# Sequence edits in a nanobody against a DUF4279 domain-containing protein

## The target surface and the starting nanobody

The nanobody covers a strand-rich face of its target, a DUF4279 domain-containing protein from Cystobacterineae. Acidic side chains cluster at the centre of this face, with an arginine and a tyrosine close by and greasy patches at the margins. Structures and binding effects alike come from a structure prediction model and its scoring of the interface; nothing here is measured.

Target sequence: MTHFLNIDLELRGTTGVRELVQALEPSMLVLRVTDTEASLEHREQPQSVEEGLHWLVQVVENLPAEARRHWDACEARTMDVGIQADSQPLATLFPVSRDAMAALLRIGAELLFTVYAPITDRPTRFDGKGA

Starting nanobody, the first parent sequence: QVQLQESGGGLVQAGGSLRLSCAASGSIFSFLIMGWYRQAPGKEREFVAAILKHSYLVYADSVKGRFTISRDNAKNTVYLQMNSLKPEDTAVYYCAVVDRDDGGKTYWGQGTQVTVSS

Predicted starting complex, target first:
């Protein structure tokens, strides 16, 4: 079944990335952090894309002022929505409301959808010919 | 450009364990999929296990409960812990990654031989 997986928060910046991640860590699972990049996601899978987006925006808007300055200073702030595709159902909808879009704009975040094709046990889909 | 270095293969008796490693050059943040495939002599290459960037794990039915995929972000490395090995697990095991930044292109390792004796 085609279904929503999770939302990853992808950050890139020049300074303050580690401090920002430290402030986000009580609310999020930290997947990776360096001096200039970070990847985080919800600790628990949200029930929908809409809900997950609103929650992430709320987390950012509730940051202490110093951490919010680090957020605002990032070069890139992306909410990466992961979806596992399947042949069924023939269509699956993932609504993102006007309110969610406005919320993303308030914090200067971009939206990205990553759609994973069904994984097959036949390697020819991955071009299994020699290198 | 992504380059993959596999290690950890070898000969083991049935019921034994091996841990495969695949070190990737480049940022692990750019990978959408990191996984393992295997190919036995005379057979097509088949899926074994994968970890998706969104922390989703996928296993082939034949290895569920015996194999565990994991990753170490600090080392840019993905692991395949193989327990309760069977002679049917004998194959060349290939690491594969799908790169986000290179239009979803798949990169393959050179393969590492796993042989499970009766």
């Amino acid at each position: 079944m085609t279904h929503f997986l999770n939302i990853d928060l992808e950050l890139r910046g020049t300074t303050g990335v580690r401090e920002l991640v430290q402030a986000l860590e009580p609310s999020m699972l930290v997947l990776r952090v360096t001096d200039t990049e970070a990847s985080l996601e919800h600790r628990e899978q949200p029930q929908s894309v809409e809900e997950g987006l609103h929650w992430l925006v709320q987390v950012v808007e509730n940051l202490p002022a110093e951490a919010r300055r680090h957020w605002d200073a990032c070069e890139a702030r992306t909410m990466d929505v992961g979806i596992q595709a399947d042949s069924q159902p023939l269509a699956t909808l993932f609504p993102v409301s006007r309110d969610a879009m406005a919320a993303l704009l308030r914090i200067g975040a971009e939206l990205l959808f990553t759609v994973y094709a069904p994984i097959t046990d036949r390697p020819t889909r991955f071009d299994g010919k020699g290198a | 450009q992504v380059q993959l270095q596999e290690s950890g293969g070898g000969l083991v008796q049935a019921g034994g364990s091996l841990r495969l490693s695949c070190a990737a050059s480049g940022s692990i943040f750019s990978f959408l999929i990191m996984g393992w495939y295997r190919q036995a002599p005379g057979k097509e290459r088949e899926f074994v296990a994968a970890i998706l960037k969104h922390s989703y794990l996928v296993y082939a039915d034949s290895v569920k409960g015996r194999f565990t995929i994991s990753r170490d972000n600090a080392k840019n490395t993905v692991y395949l812990q193989m327990n309760s090995l069977k002679p049917e697990d004998t194959a060349v095991y290939y690491c594969a990654v799908v790169d986000r930044d290179d239009g979803g292109k798949t990169y393959w390792g050179q393969g590492t031989q796993v042989t499970v004796s009766s």

Residues are numbered sequentially along each chain, not by an antibody scheme. In the starting model, binder F29 in CDR1 lies against target R32, E37, A38 and S39. In CDR2, binder K53 forms salt bridges with target D8, E10 and D80, while H54 packs among L5, D8, D80, V81, G82, T114 and Y116 and hydrogen-bonds to D80, G82 and Y116. Binder L52 rests on target Y116, S55 hydrogen-bonds to E41, and Y56 packs against L5. Framework residues F47 and E44 reach target I119 and P123.

## F29D, L52M and H54Y

This variant combines one CDR1 edit, F29D, with two in CDR2, L52M and H54Y. It is predicted to impair binding severely, and the parent sequence is kept. The model settles on no reliable placement, so the new side chains have no contacts to read. What is at stake is clear from the parent: F29's packing around target R32 and H54's dense contacts near D80 and Y116. Aspartate is small and charged, which probably suits F29's packing role poorly, but the three effects cannot be separated.

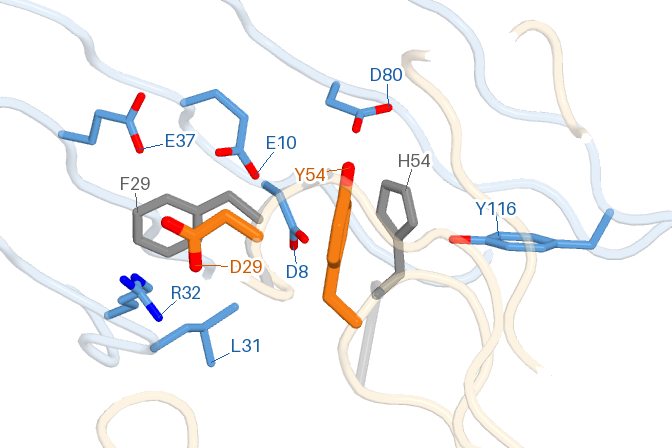
Close-up of F29D and H54Y laid onto the parent pose, near target R32, E37, D80 and Y116 (old side chains gray, new ones orange, target residues blue). Here and below, any dashes link polar atoms that lie close in one sampled model; only those that persist from model to model count as bonds in the text.

## F29E and H54Y

Here F29E in CDR1 accompanies H54Y in CDR2, with L52 left alone. Predicted affinity is far lower, and the parent sequence stands. Again the model gives no dependable pose. Glutamate is longer than aspartate but still charged, and it would sit near target E37, where like charges may repel. H54Y replaces a side chain that both packs and hydrogen-bonds in the parent, so either edit could contribute.

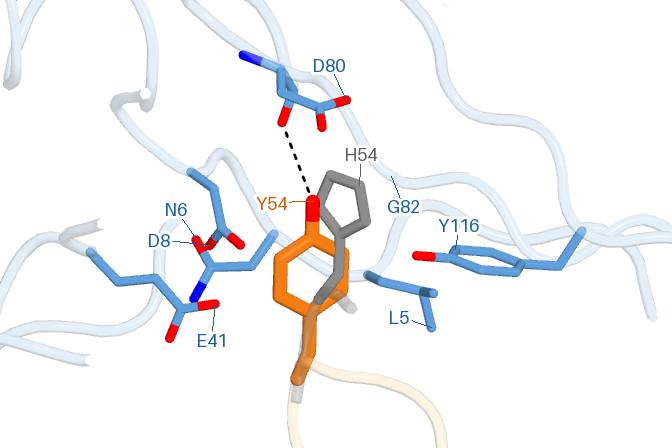
Close-up of H54Y, with target L5, D8, D80, G82 and Y116.

## L52N, S55N and V98A

Two CDR2 edits, L52N and S55N, join V98A in CDR3. Together they are predicted to weaken binding greatly, so none is carried forward. In the parent, L52 packs on target Y116 and S55 hydrogen-bonds to target E41, whereas V98 has no steady contact. The variant's own interface is not resolved with confidence. Asparagine offers less greasy surface than leucine, a possible cost at position 52, though this combination cannot show which edit matters.

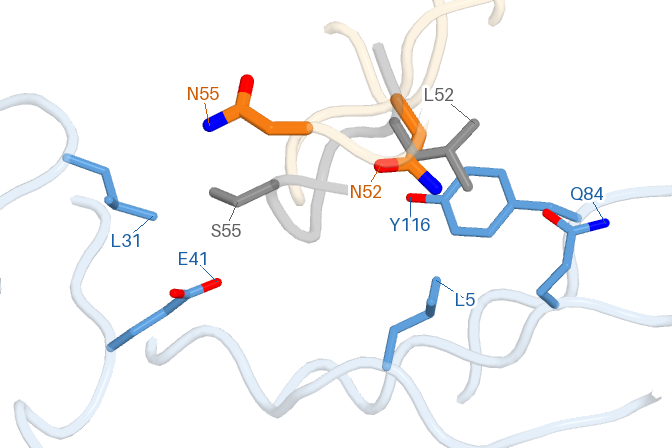
Close-up of L52N and S55N, with target L5, E41, Q84 and Y116.

## F29N and S55L

This variant pairs F29N in CDR1 with S55L in CDR2. It is predicted to impair binding, by a plain rather than large margin, and the parent sequence remains. F29 supplies packing against target R32, E37, A38 and S39, and S55 a hydrogen bond to target E41. Leucine cannot make that side-chain hydrogen bond, and asparagine has no aromatic ring. Both losses are plausible causes, but the variant's pose is too uncertain to confirm either.

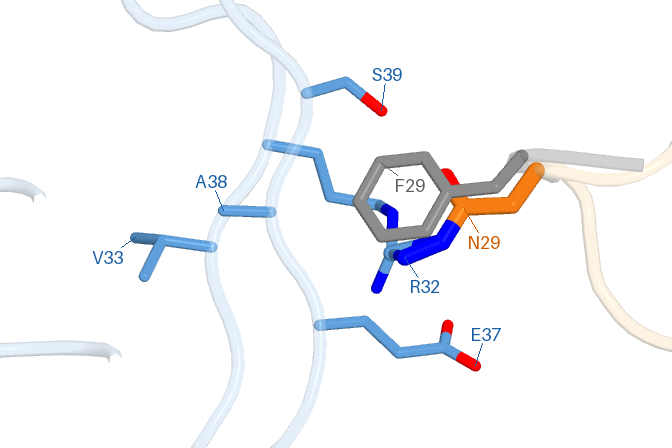
Close-up of F29N, with target R32, E37, A38 and S39.

## F31I, L52N and Y56G

F31I changes CDR1, while L52N and Y56G change CDR2. The combination is predicted to strengthen binding greatly, and all three edits enter the parent sequence. Position 31 has no steady target contact before or after. N52 still packs on target Y116, as L52 did, while G56 keeps only a slight touch on L5 where Y56 packed. K53 also loses its packing on target E10 and a backbone hydrogen bond to Y116. These contacts do not explain so large a gain, and L52N cannot be credited alone.

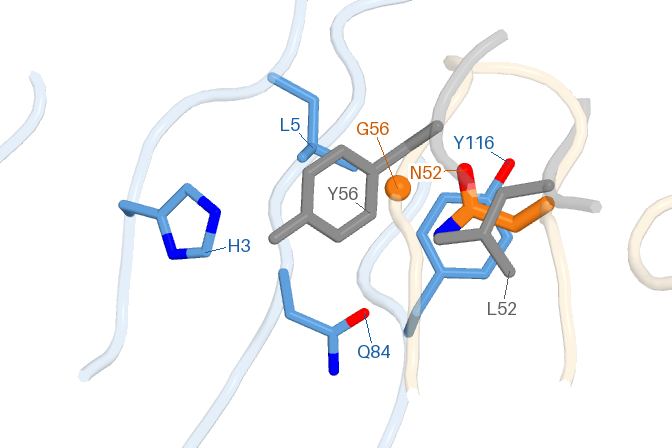
Close-up of L52N and Y56G, with target L5, Q84 and Y116.

## F29N, K53L and T106E

The edits span all three loops: F29N in CDR1, K53L in CDR2 and T106E in CDR3. Predicted affinity is lower, and the parent sequence is unchanged. N29 keeps only light contact with target R32 and E37. L53 grazes D8 and Y116 but, being uncharged, cannot replace lysine's salt bridges to D8, E10 and D80, a likely cost. T106, which packs on target F126 in the parent, becomes a glutamate with marginal contact to R125 and F126. A new salt bridge from binder R100 to target D80 does not rescue the set.

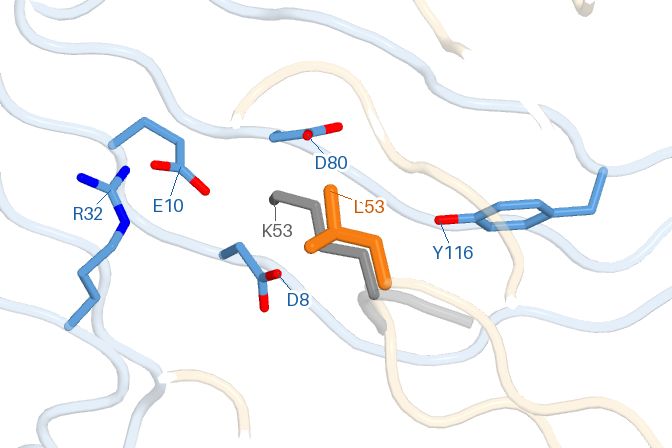
Close-up of K53L, with target D8, E10, D80 and Y116.

## F29V, I33F and H54Y

F29V and I33F alter CDR1, and H54Y alters CDR2. The variant is predicted to impair binding severely, leaving the parent sequence in place. Valine stays greasy but is smaller than phenylalanine, so it may fill less of the space beside target R32 and A38. I33 packs on target Y116 in the parent, and H54 packs and hydrogen-bonds nearby. With no trustworthy pose for the variant, the share of each edit stays open.

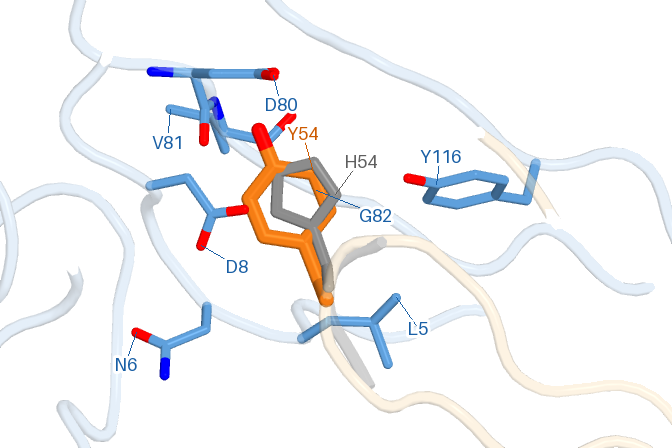
Close-up of H54Y laid onto the parent pose, with target L5, D8, D80, G82 and Y116.

## F29Q and V58P

F29Q in CDR1 is paired with V58P, near the end of CDR2. Predicted affinity is lower, and neither edit is retained. Q29 barely meets target R32, whereas F29 packs on R32, T34, E37, A38 and S39; glutamine's polar side chain is probably a poor stand-in for the aromatic one. P58 does pack on target I119, where V58 made only light contact. The whole pose also shifts, bringing binder R45 against target F126, so the result cannot be pinned to one position.

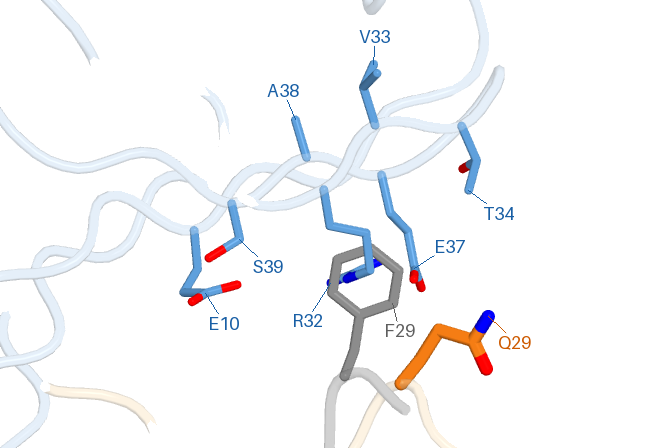
Close-up of F29Q, with target R32, T34, E37, A38 and S39.

## F29Q, H54S and G56T

F29Q returns, now with H54S and G56T in CDR2. The variant is predicted to weaken binding greatly, and the parent sequence persists. Serine can hydrogen-bond but is much smaller than histidine, so it probably cannot match H54's combined packing and hydrogen bonding around target D80, G82 and Y116. G56 only grazes target L5 in the parent. No firm pose emerges, and the three edits remain entangled.

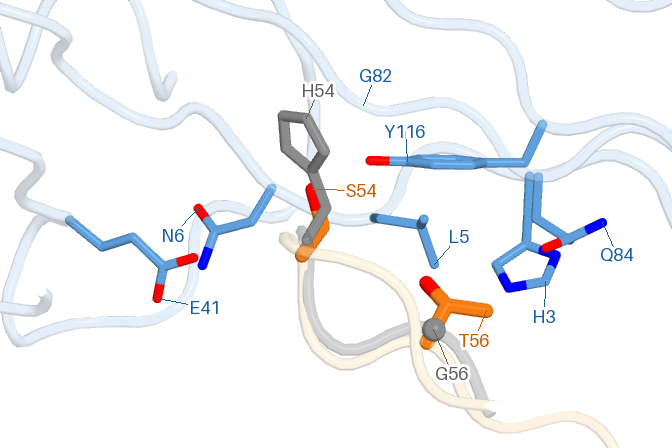
Close-up of H54S and G56T laid onto the parent pose, with target L5, E41, G82 and Y116.

## N52Y, H54T and V98W

N52Y and H54T sit in CDR2, and V98W in CDR3. Together they are predicted to impair binding severely; the parent sequence is kept. N52 packs on target Y116, and V98 now packs on target F126. Tyrosine and tryptophan are both much bulkier than the residues they replace, so crowding is possible, while threonine lacks histidine's ring. The variant's interface is unresolved, and these remain possibilities.

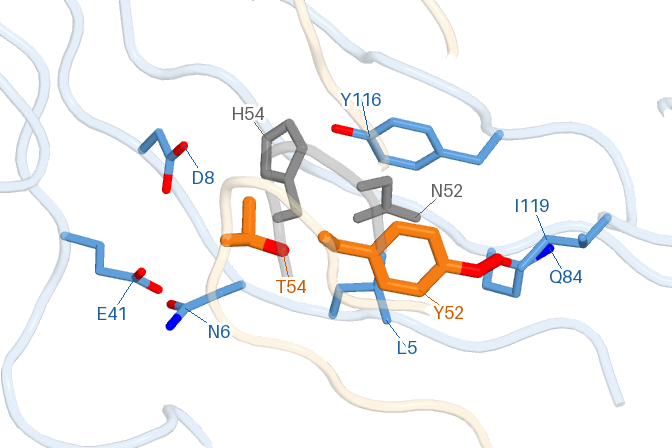
Close-up of N52Y and H54T, with target L5, D8, Q84, Y116 and I119.

## I28T, K53R and H54Y

This variant joins I28T in CDR1 to K53R and H54Y in CDR2. Predicted affinity is far lower, and no edit is adopted. Arginine preserves the positive charge that K53 directs at target D8, E10 and D80, so loss of charge cannot be the reason here. I28 gives up greasy surface that packs on target R32, and H54 is again replaced by tyrosine. The model finds no convincing pose from which to apportion the effect.

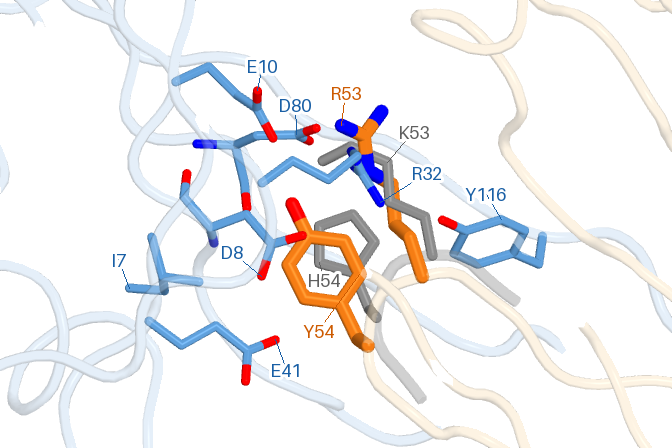
Close-up of K53R and H54Y laid onto the parent pose, with target D8, E10, D80 and Y116.

## F29Y, K53H and H54R

F29Y in CDR1 comes with two neighbouring CDR2 edits, K53H and H54R. The set is predicted to weaken binding greatly, and the parent sequence continues. F29Y is mild, since it keeps the aromatic ring. K53H is less so: histidine is shorter than lysine and usually carries less positive charge, which may weaken its pull on target D8, E10 and D80. H54R swaps the ring for a long charged chain. Without a settled pose, the cause stays unassigned.

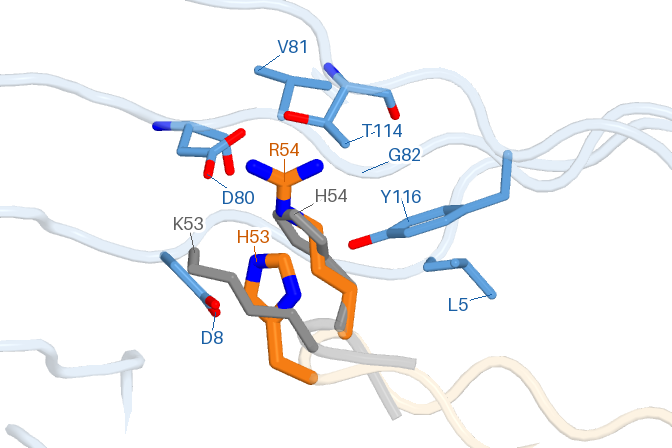
Close-up of K53H and H54R laid onto the parent pose, with target D8, D80, G82 and Y116.

## F29G and H54R

F29G in CDR1 and H54R in CDR2 are tested together, with K53 intact. Binding is predicted to be severely impaired, and the parent sequence holds. Glycine has no side chain to pack on target R32, E37 or A38, a probable loss. Arginine at 54 adds positive charge near target D8 and D80, but that has no visible benefit in this pairing. The pose is again undetermined.

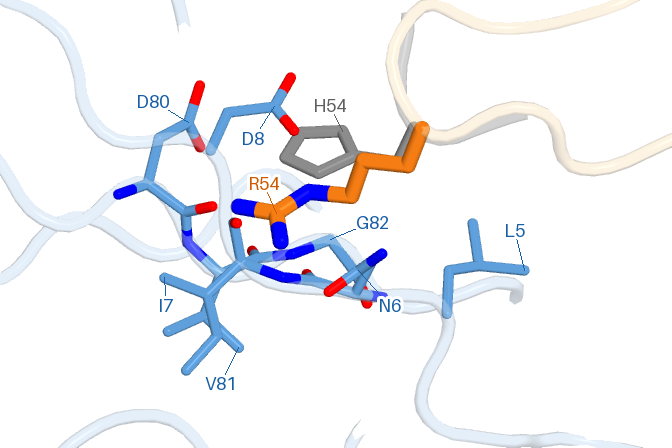
Close-up of H54R laid onto the parent pose, with target L5, D8, D80, V81 and G82.

## N52F, V58N and V98L

N52F and V58N change CDR2, and V98L changes CDR3. The variant is predicted to impair binding, and the parent sequence stays. Yet F52 packs on target Q84, Y116 and I119, more than N52 reaches, and N58 gains a hydrogen bond to Q84. Against this, L98 loses V98's steady packing on target F126. That loss may contribute, but the contacts give a mixed account.

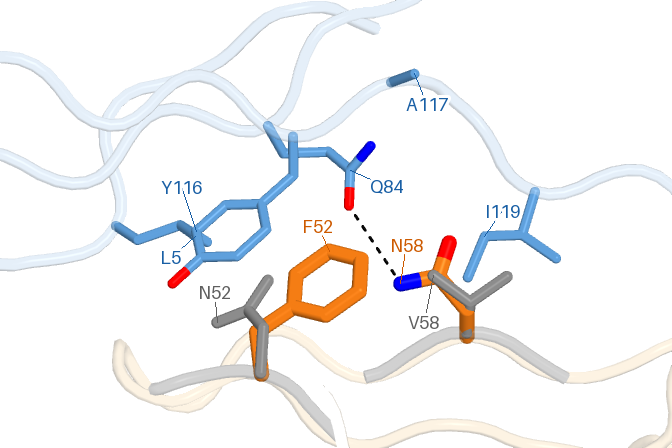
Close-up of N52F and V58N, with target Q84, Y116 and I119.

## V58E and D102E

V58E lies in CDR2 and D102E in CDR3. The pair is predicted to improve binding, and both edits join the parent sequence. V58 only brushed target Q84 and I119; E58 packs on P118 and I119 and hydrogen-bonds to the backbone of I119 and T120. Glutamate's polar end allows hydrogen bonds that valine's side chain cannot make, a likely advantage. Position 102 has no steady contact either way. Elsewhere, F47 gains packing on target T120, E44 loses P123, and binder D61 no longer sits close to the like-charged D121 of the target.

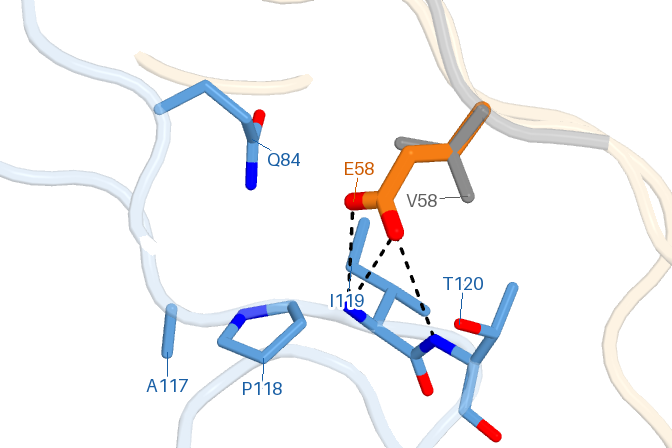
Close-up of V58E, with target Q84, P118, I119 and T120.

## M34E, S55G and G104F

One edit falls in each loop: M34E in CDR1, S55G in CDR2 and G104F in CDR3. Together they are predicted to strengthen binding, and all three are carried forward. Their direct contacts are slight: E34 brushes target F126, F104 brushes D127, and G55 gives up a faint touch on E41. More changes around them. The backbone of I31 hydrogen-bonds to target R32, Y37 hydrogen-bonds to the backbone of R122, and A50 packs on F126. F29 loses T34, F47 loses T120, and K53 loses its salt bridge to D80. The balance fits a gain, but no single edit can claim it.

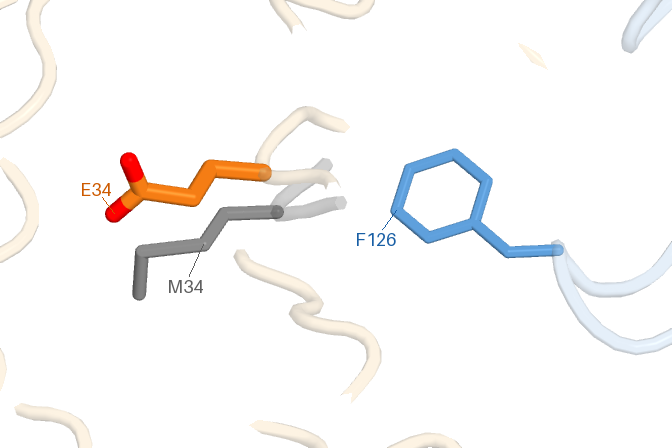
Close-up of M34E, with target F126.

## The final design

The last variant is the overall best, with predicted affinity far higher than the starting nanobody's and a confidently modelled interface. It carries F31I, M34E, L52N, S55G, Y56G, V58E, D102E and G104F.

Final nanobody sequence: QVQLQESGGGLVQAGGSLRLSCAASGSIFSILIEGWYRQAPGKEREFVAAINKHGGLEYADSVKGRFTISRDNAKNTVYLQMNSLKPEDTAVYYCAVVDRDEGFKTYWGQGTQVTVSS

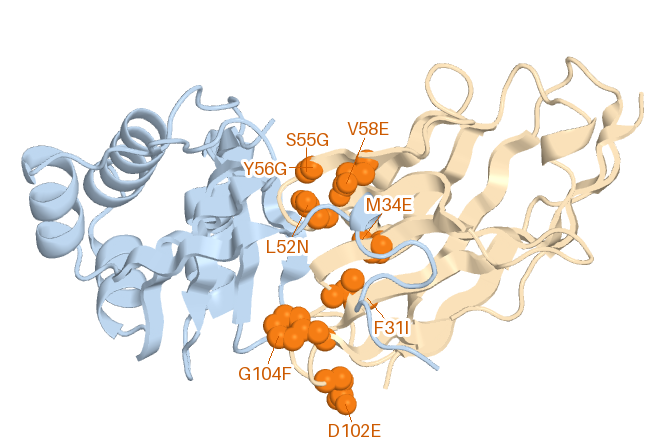
The whole final complex, with the target pale blue, the nanobody pale orange, and side chains that differ from the start shown as orange spheres.

## What this target wants from a binder

The predictions favor keeping F29 as an aromatic anchor against target R32, E37 and A38. Acidic, amide, small and even tyrosine replacements all appear in weaker variants, though always beside other edits. H54 deserves similar protection: it packs around L5, D8 and Y116 and hydrogen-bonds to D80, G82 and Y116. Tyrosine, serine, threonine and arginine all feature in much weaker combinations there, again never alone.

At position 53, a lysine suits the acidic patch, retaining salt bridges to D8 and E10 in the final model. Leucine, arginine and histidine all accompany losses, so positive charge by itself may not be enough. Position 52 is less clear. Asparagine sits in the best design against Y116, but it also occurs in a failed combination, and larger aromatic residues there bring no predicted gain in the company tested.

Position 58 favors glutamate, which packs on P118 and I119 and hydrogen-bonds to the I119 backbone; proline and asparagine appear only in weaker sets. Around target F126, the final design gathers modest greasy contacts from I33, A50, A96 and V98, with framework residues Y37 and F47 adding more. Alanine, leucine and tryptophan at 98 all come with losses, so valine is the safer choice. Glycine is accepted at 55 and 56, where large side chains seem unnecessary.

The main things to avoid are giving up the aromatic side chain at 29, disturbing H54, and removing the positive charge at 53. Because edits were nearly always grouped, these are preferences drawn from predictions, and single changes would be the clearest way to test them.